Mutating an antibody Fv against an Lrp/AsnC family regulator

The target was a bacterial Lrp/AsnC family leucine-responsive transcriptional regulator.

Target sequence: MTNKQITLDETDIRLLNALWNSGRATLAELGKDCGLSAPGVADRLRRLERNGVILGYAPRIGLAAAGFGLTAFVEITLGHPSFREAFLDLAASLPEIRECHHVTGSSDYLLKVVCSGTAHLEELISERLKGCPGVAASRTSVVLSTPKDRPDAPLPDRP

Starting Fv, numbered sequentially along each chain: VH: QVQLVQSGAEVKKPGSSVKVSCKASGYEFAFYQLNWVRQAPGQGLEWMGRIFLFARITDYNGKFKGRVTITADKSTSTAYMELSSLRSEDTAVYYCARLRAYLPYFDYWGQGTLVTVSS VL: DIVMTQTPLSLPVTPGEPASISCRSSKSLIDYNGYNRLYWYLQKPGQSPQLLIYQASNRASGVPDRFSGSGSGTDFTLKISRVEAEDVGVYYCAQGNYYPATFGGGTKVEIK

Co-folded model of the target and the binder:
Amino acid sequence: MTNKQITLDETDIRLLNALWNSGRATLAELGKDCGLSAPGVADRLRRLERNGVILGYAPRIGLAAAGFGLTAFVEITLGHPSFREAFLDLAASLPEIRECHHVTGSSDYLLKVVCSGTAHLEELISERLKGCPGVAASRTSVVLSTPKDRPDAPLPDRP
Amino acid sequence: QVQLVQSGAEVKKPGSSVKVSCKASGYEFAFYQLNWVRQAPGQGLEWMGRIFLFARITDYNGKFKGRVTITADKSTSTAYMELSSLRSEDTAVYYCARLRAYLPYFDYWGQGTLVTVSS
Amino acid sequence: DIVMTQTPLSLPVTPGEPASISCRSSKSLIDYNGYNRLYWYLQKPGQSPQLLIYQASNRASGVPDRFSGSGSGTDFTLKISRVEAEDVGVYYCAQGNYYPATFGGGTKVEIK
Repeated sequence: MTNKQITLDETDIRLLNALWNSGRATLAELGKDCGLSAPGVADRLRRLERNGVILGYAPRIGLAAAGFGLTAFVEITLGHPSFREAFLDLAASLPEIRECHHVTGSSDYLLKVVCSGTAHLEELISERLKGCPGVAASRTSVVLSTPKDRPDAPLPDRP
Repeated sequence: QVQLVQSGAEVKKPGSSVKVSCKASGYEFAFYQLNWVRQAPGQGLEWMGRIFLFARITDYNGKFKGRVTITADKSTSTAYMELSSLRSEDTAVYYCARLRAYLPYFDYWGQGTLVTVSS
Repeated sequence: DIVMTQTPLSLPVTPGEPASISCRSSKSLIDYNGYNRLYWYLQKPGQSPQLLIYQASNRASGVPDRFSGSGSGTDFTLKISRVEAEDVGVYYCAQGNYYPATFGGGTKVEIK
């Protein structure tokens, strides 16, 4: 079990915010923001990674520029709990499915999907998702625009 | 009861090809990934590739790209792994295994097929 | 690819005594839900591999409680509290947090 709480001090929070704003910052640059030497930053980063606070480092990809012009959220209702594992295996396997959440409410799962366009979305929904045994219903909301996309944690700003 | 039953052992000459079969039963074959993993004598496990019929996915470890072809026949619930241009270092036990993709681990394995490549 | 390093490579044991196997990953295996995607398999002589431990510490169905897994992030351990003759074989750790899945080099446990 790895969900034990760790305590983030003010320096940790400054470091995490600095990395969000500049993912390619050098250790020295991060140290200026946090009041640490480059080795001190490296030690803190290793601790944050080891403890699961930092899960990894990745570029943020502009979807339209990369040829992915359509984002949608798909709600899935399964007809019976016995279909859960096969559905989750499918969702884990399809690259268009970027997120899969088990949710409360009238649906069982909420998927974030990214496609090249409406024909791609139609094939994904009609053939792959609705074709999956046990999918009793699906409801799709196409994203028209994204006014805010900040996937990190709501850490406090500066002290 | 989930079962994966593989074809029997084969002896092959260098430069030839081998095709190993894996017949699945006890589950909906098209809706789960089937993976191929090999084990050279005295060595560890090496992932070769996978097939997932419903998702229309076939992937290969880059080490084997160009030499391995994975196919499946939904009507017989049978997957096939073909390895071409065989070399002596391809002597190994070849396993098929079903993946639980969202967890992920291999929950069921075939009994293994020994392929011996010798002149 | 993520490198999985097991130690020791060979582990001769006396029956009834404990055994411990270490596994280190080149990157953290903690997933977005806080679970470690680290797995242990046992391959008994002449058999295919079988799952022993999933998500670092959970015993698979039918696995005796003398087997326990521990660790988090990059460092993991499999322990056998009292080794029995049926426990001989090669133990593999495997990660499922990064594509492709990768295996450790194996630890051969044998009776000395």

All structures and outcomes here were computed predictions, untested by experiment.

Step 1 was VH F52L+L99G+A101I. VH Phe52 had packed on target Leu90 and Ser93, VH Leu99 had grazed Asp89, and VH Ala101 had rested on Asp89 with a backbone hydrogen bond. With these mutations present, predicted binding was greatly diminished. No reliable pose emerged; isoleucine may have crowded Asp89 while leucine covered less of the helix.

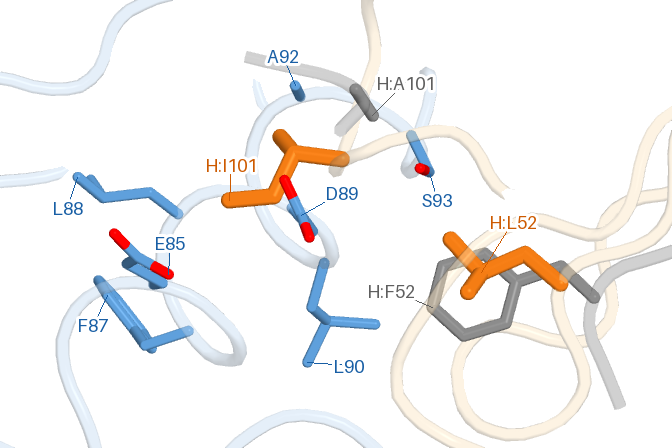
VH A101I and F52L near target Asp89, Leu90 and Ser93, with old side chains gray, new ones orange and target residues blue. In every panel, a dashed line is a polar contact in that particular model; a bond that most other predictions lack is treated as absent in the text.

Step 2 was VH Y32H+A55K. VH Tyr32 had brushed target Ala86 and Asp89, and VH Ala55 had brushed Leu90, Leu94 and Arg128. The binder was predicted to engage the target far less readily. Its placement was uncertain, possibly because lysine put positive charge beside two leucines and an arginine.

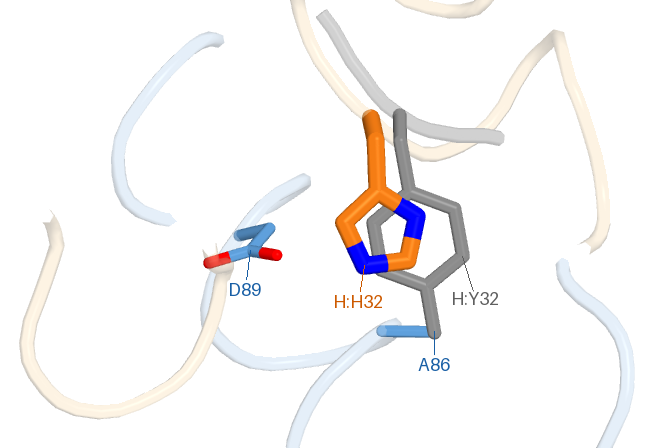
VH Y32H near target Ala86 and Asp89.

Step 3 was VH Y102H + VL Y32N. VH Tyr102 had packed on target Glu85, Leu88 and Asp89, with a backbone hydrogen bond to Asp89; VL Tyr32 had lain against Leu55. Once these were made, the modelled grip was about as tight as that of the parent sequence, which was retained. VH His102 kept those contacts and added hydrogen bonds to both acids, and VL Asn32 still met Leu55. The extra bonds brought no evident net gain.

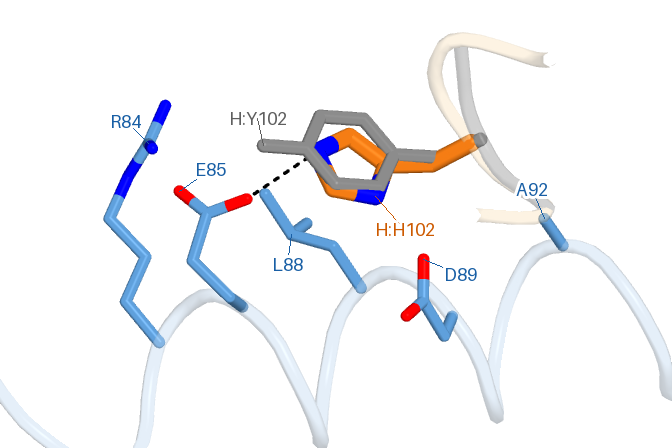
VH Y102H near target Glu85, Leu88 and Asp89.

Step 4 was VH F54I+R56K + VL N33K. VH Phe54 had covered target Leu90, Arg128, Gly131 and Cys132. VH Arg56 had formed a salt bridge with Glu123 but sat near the like-charged Arg128, and VL Asn33 had no steady contact. In the presence of these mutations, predicted binding was enhanced, and this became the parent sequence.

VH Lys56 bridged both Glu123 and Glu127 and packed on Arg128, while VH Ile54 kept only Gly131 and VL Lys33 grazed Leu55. VH Phe52 gained Asp89, and VL Ile30 lost Asn51 and Gly52. Better charge pairing plausibly outweighed the lost packing, though no mutation was tested alone.

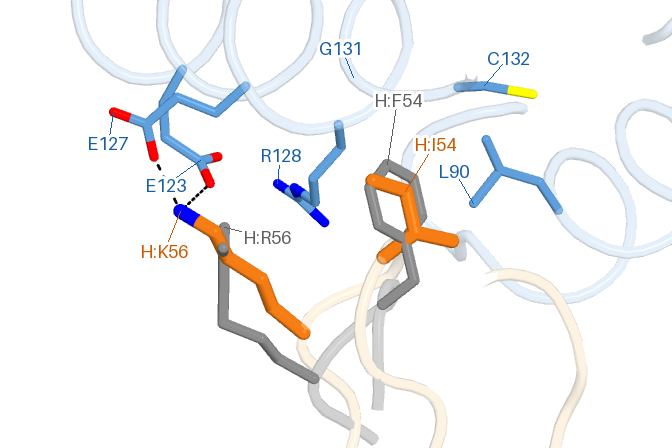
VH F54I and R56K near target Glu123, Glu127, Arg128 and Gly131.

Step 5 was VH A55L + VL Y32P. VH Ala55 had packed on target Leu94, and VL Tyr32 had skimmed Leu55. The variant was expected to bind much less readily. It found no settled pose; leucine may have been too large, or proline may have distorted the VL loop.

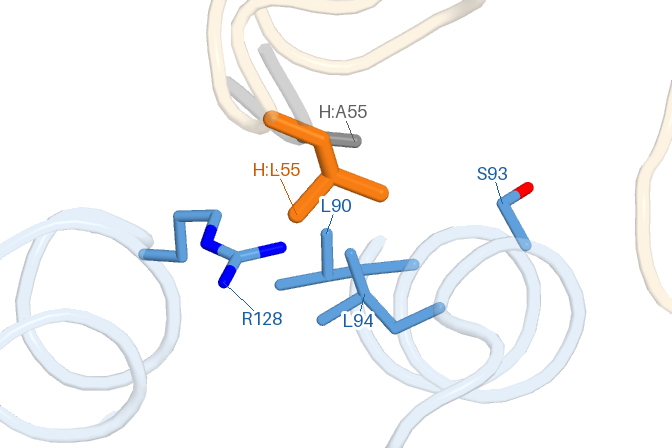
VH A55L near target Leu90, Leu94 and Arg128.

Step 6 was VH F31V+A55Y+K56Y. VH Phe31 had touched target Pro133, VH Ala55 had met Leu94, and VH Lys56 had paired with Glu123 and Glu127. After these changes, the computed grip was far looser than the parent's.

The pose shifted. VH Val31 moved onto Leu90, and VH Tyr55 packed on Leu94, Pro95 and Arg128 and hydrogen-bonded to Glu96. VH Tyr56 held nothing steadily, and VH Phe52 left Asp89 and Leu90. The new contacts apparently could not replace the salt bridges and central packing.

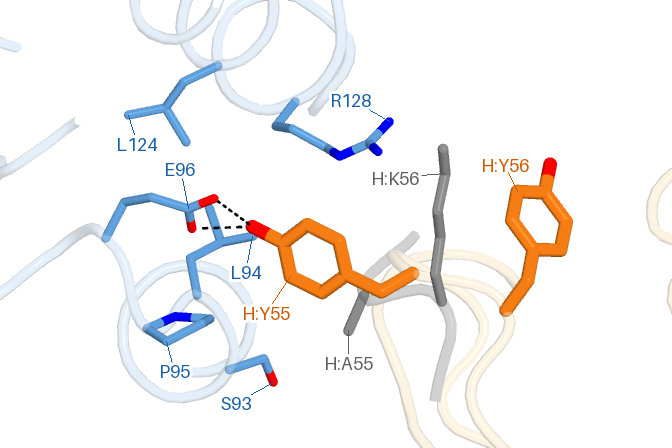
VH A55Y and K56Y near target Leu94, Pro95, Glu96 and Arg128.

Step 7 was VH F52D+I54V + VL G34R. VH Phe52 had spanned target Asp89, Leu90 and Ser93, VH Ile54 had touched Gly131, and VL Gly34 had grazed Leu55. With these in place, predicted binding fell sharply. No dependable pose remained; aspartate probably sacrificed ring packing and repelled Asp89.

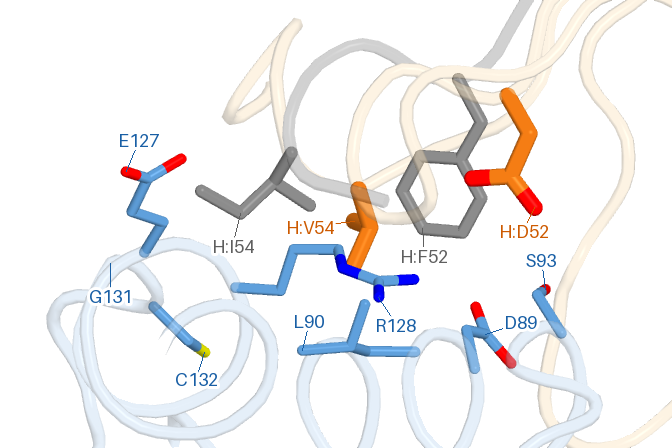
VH I54V and F52D near target Asp89, Leu90 and Gly131.

Step 8 was VH A101Y + VL G34W. VH Ala101 had sat against target Asp89, bonded through its backbone, and VL Gly34 had lain at the edge of Leu55. The binder was predicted to attach far less readily. Its position was unresolved, suggesting too little room for at least one ring.

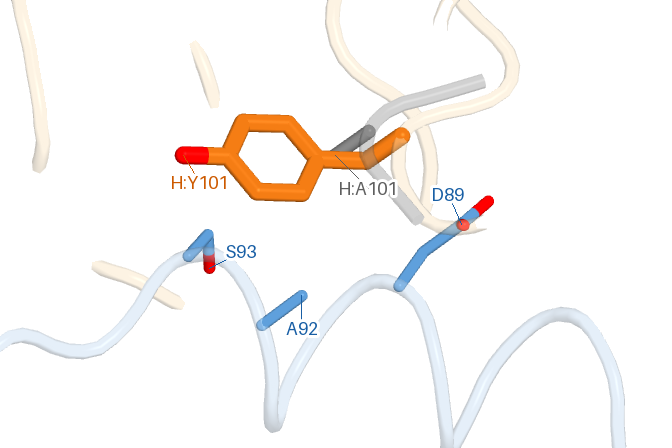
VH A101Y near target Asp89, Ala92 and Ser93.

Step 9 was VH F31Y+I57D + VL G34T. VH Phe31 had packed on target Pro133 and VH Ile57 on Ser93, while VL Gly34 had skimmed Leu55. Once mutated, the binder had a much looser predicted hold. No clear pose formed, perhaps because aspartate replaced a nonpolar contact with a charge.

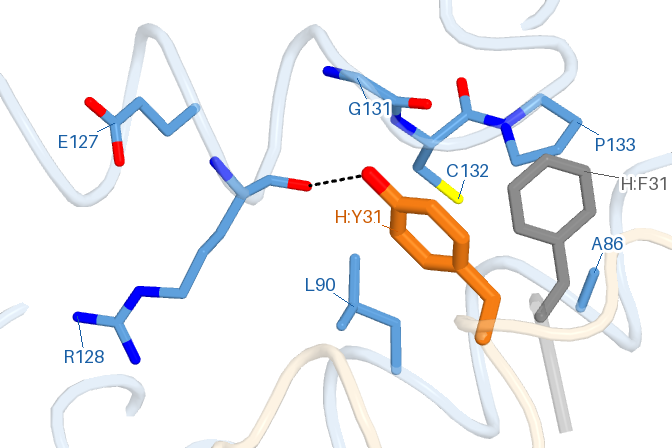
VH F31Y near target Ala86, Leu90 and Pro133.

Step 10 was VH I57L+Y102F + VL D31H. VH Ile57 had met target Ser93, VH Tyr102 had packed on Leu88 and Asp89, and VL Asp31 had brushed Leu55. In their presence, modelled binding was strongly diminished. The pose was uncertain, and the former contacts did not explain so large a loss.

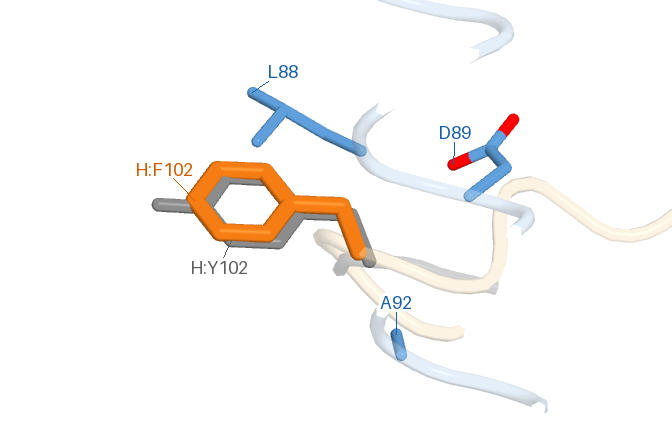
VH Y102F near target Leu88, Asp89 and Ala92.

Step 11 was VH Y32R+R100G+Y102I. VH Tyr32 had rested on target Ala86, VH Arg100 had formed salt bridges with Glu85 and Asp89, and VH Tyr102 had covered Leu88 and Asp89. This variant was expected to bind far less readily. It lacked a reliable pose, plausibly because glycine left both acids without their charged partner.

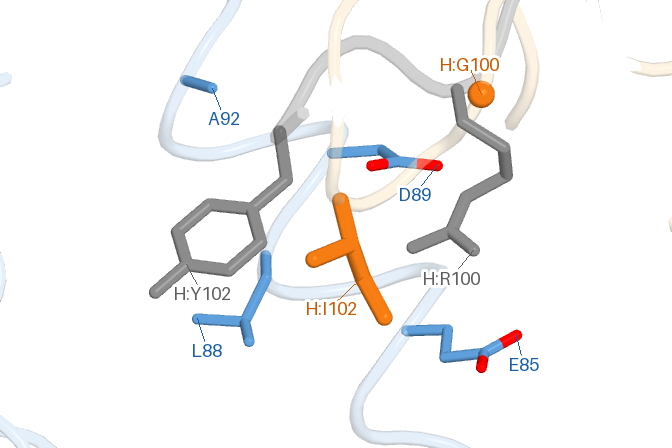
VH Y102I and R100G near target Glu85, Leu88 and Asp89.

Step 12 was VH A55G+I57H+L99P. VH Ala55 had touched target Leu94, VH Ile57 had touched Ser93, and VH Leu99 had grazed Asp89. With these made, the predicted grip was much weaker than the parent's. No pose stood out; glycine and proline may have altered two binding loops.

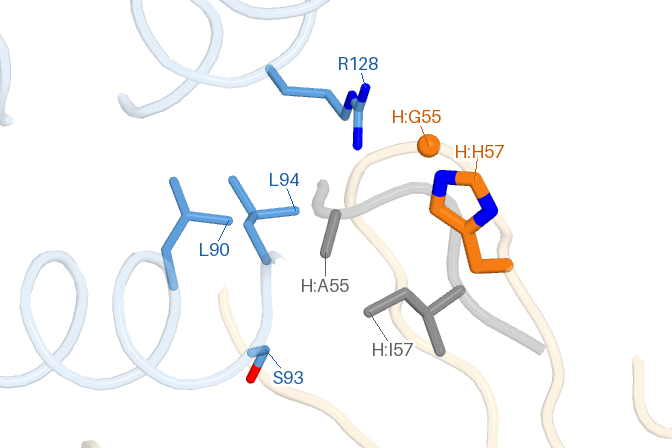
VH A55G and I57H near target Ser93 and Leu94.

Step 13 was VH A55D + VL Y32I+G34V. VH Ala55 had packed on target Leu94, and both VL residues had lightly touched Leu55. Under these mutations, computed binding dropped steeply. The binder could not be placed reliably; a carboxylate against leucine was one likely cost.

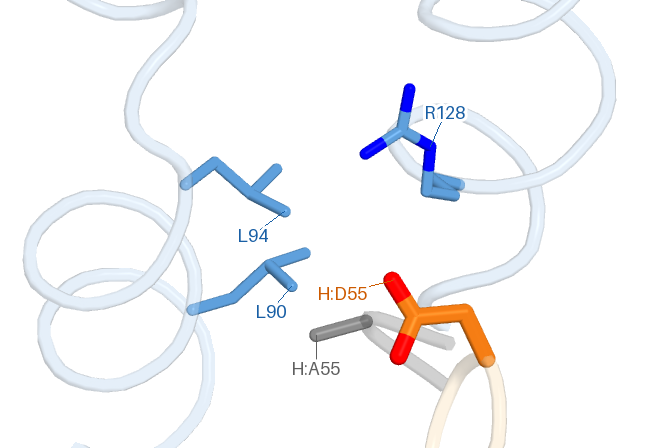
VH A55D near target Leu90, Leu94 and Arg128.

Step 14 was VH Y32F+I54T+R100I. VH Tyr32 had met target Ala86, VH Ile54 had met Gly131, and VH Arg100 had paired with Glu85 and Asp89. The binder was predicted to engage much less readily. No trustworthy pose appeared, again consistent with losing the arginine's charge.

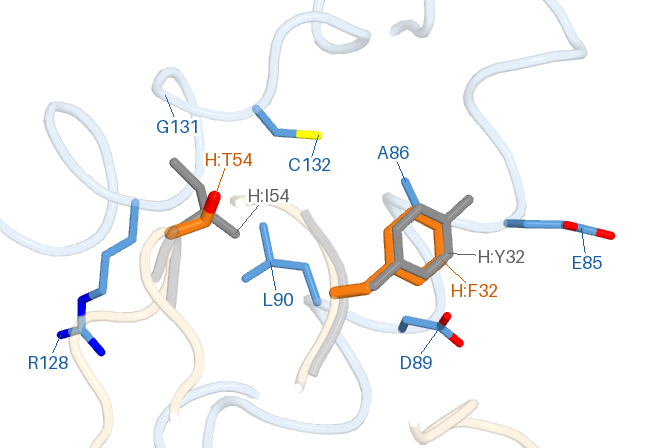
VH I54T and Y32F near target Ala86, Asp89 and Gly131.

Step 15 was VH F52Y+R100K + VL Y32L. VH Phe52 had packed on target Asp89, Leu90 and Ser93, VH Arg100 had bridged Glu85 and Asp89, and VL Tyr32 had skimmed Leu55. After these changes, the modelled hold was far looser.

VH Tyr52 kept its packing and added a hydrogen bond to the Leu90 backbone, and VL Leu32 still skimmed Leu55. VH Lys100 reached only Glu85, suggesting that arginine's broad charged group was needed to span both acids.

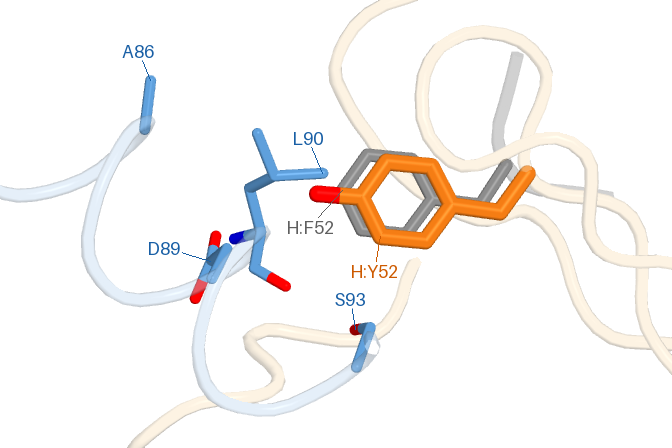
VH F52Y near target Asp89, Leu90 and Ser93.

Step 16 was VH F31N+Y102H. VH Phe31 had packed on target Pro133, and VH Tyr102 on Leu88 and Asp89, with a backbone bond to the latter. With both present, predicted binding was enhanced, and this became the parent sequence.

VH Asn31 kept Pro133, and VH His102 added hydrogen bonds to Glu85 and Asp89. VH Ile54 traded Gly131 for Leu90 and Cys132, and VH Gln33 lost its bond to Ser93. Histidine's polar ring probably suited the acids, but the same bonds had given no net gain in step 3, so the partner mutation or background may have mattered.

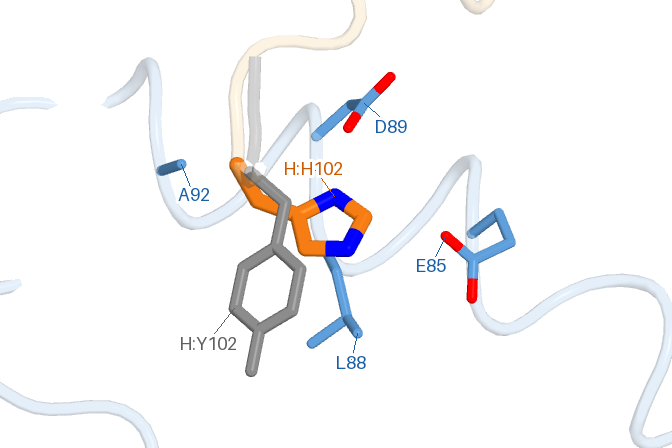
VH Y102H near target Glu85, Leu88 and Asp89.

Step 17 was VH N31L+L99F + VL Y32N. VH Asn31 had touched target Pro133, VH Leu99 had grazed Asp89, and VL Tyr32 had grazed Leu55. The binder was predicted to engage the target more readily, and all three mutations were kept.

VH Leu31 packed on Ala86 as well as Pro133, while VH Phe99 and VL Asn32 remained marginal contacts. Packing on Asp89 passed from VH His102 to VH Arg100, and VL Ile30 gained Leu55. Leucine's wider nonpolar contact may have helped, though its share was not isolated.

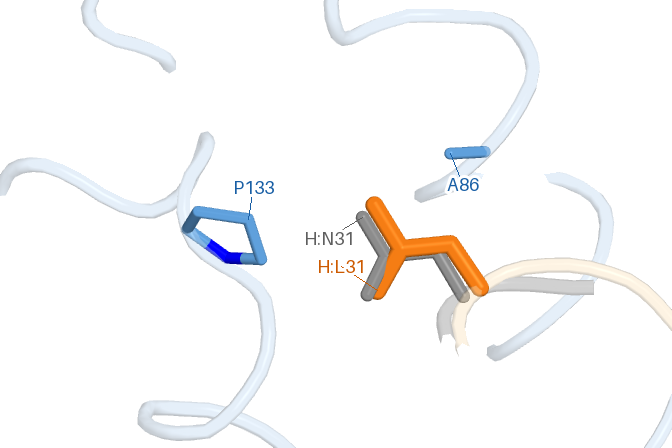
VH N31L near target Ala86 and Pro133.

This last design was the best overall, with a confident modelled interface and far better predicted binding than the start. It carried VH F31L+F54I+R56K+L99F+Y102H + VL Y32N+N33K.

Final sequence: VH: QVQLVQSGAEVKKPGSSVKVSCKASGYEFALYQLNWVRQAPGQGLEWMGRIFLIAKITDYNGKFKGRVTITADKSTSTAYMELSSLRSEDTAVYYCARFRAHLPYFDYWGQGTLVTVSS VL: DIVMTQTPLSLPVTPGEPASISCRSSKSLIDNKGYNRLYWYLQKPGQSPQLLIYQASNRASGVPDRFSGSGSGTDFTLKISRVEAEDVGVYYCAQGNYYPATFGGGTKVEIK

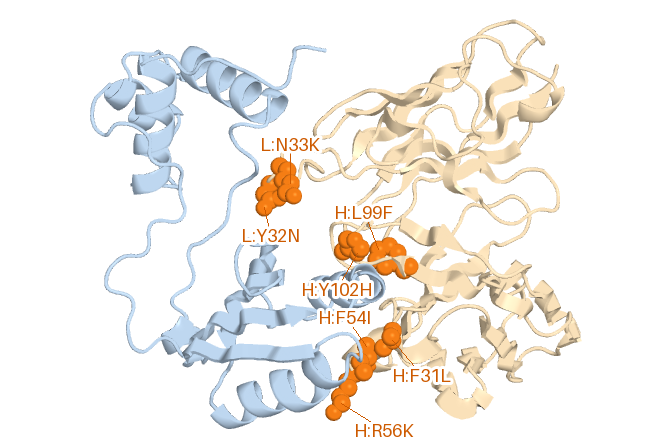
The final complex, with the target pale blue, the binder pale orange and side chains differing from the start as orange spheres.

The predictions favored charged and polar partners for two acidic sites on the target. Glu85 and Asp89 were held by VH Arg100 and His102, with small VH Ala101 bonding to Asp89 through its backbone. Glu123 and Glu127 were paired with VH Lys56. Around these, the predictions favored largely nonpolar packing: VH Phe52 on Leu90 and Ser93, VH Ile57 on Ser93, VH Ile54 on Gly131 and Cys132, VH Leu31 on Ala86 and Pro133, and VL Ile30 on Gly52 and Leu55.

They disfavored replacing VH Arg100, even with lysine, enlarging VH Ala101, or putting acids at VH 52, 55 or 57. Every variant that changed VH Phe52, Ala55, Ile57 or VL Gly34 also fared much worse, though always alongside other mutations, so these cautions remained inferences.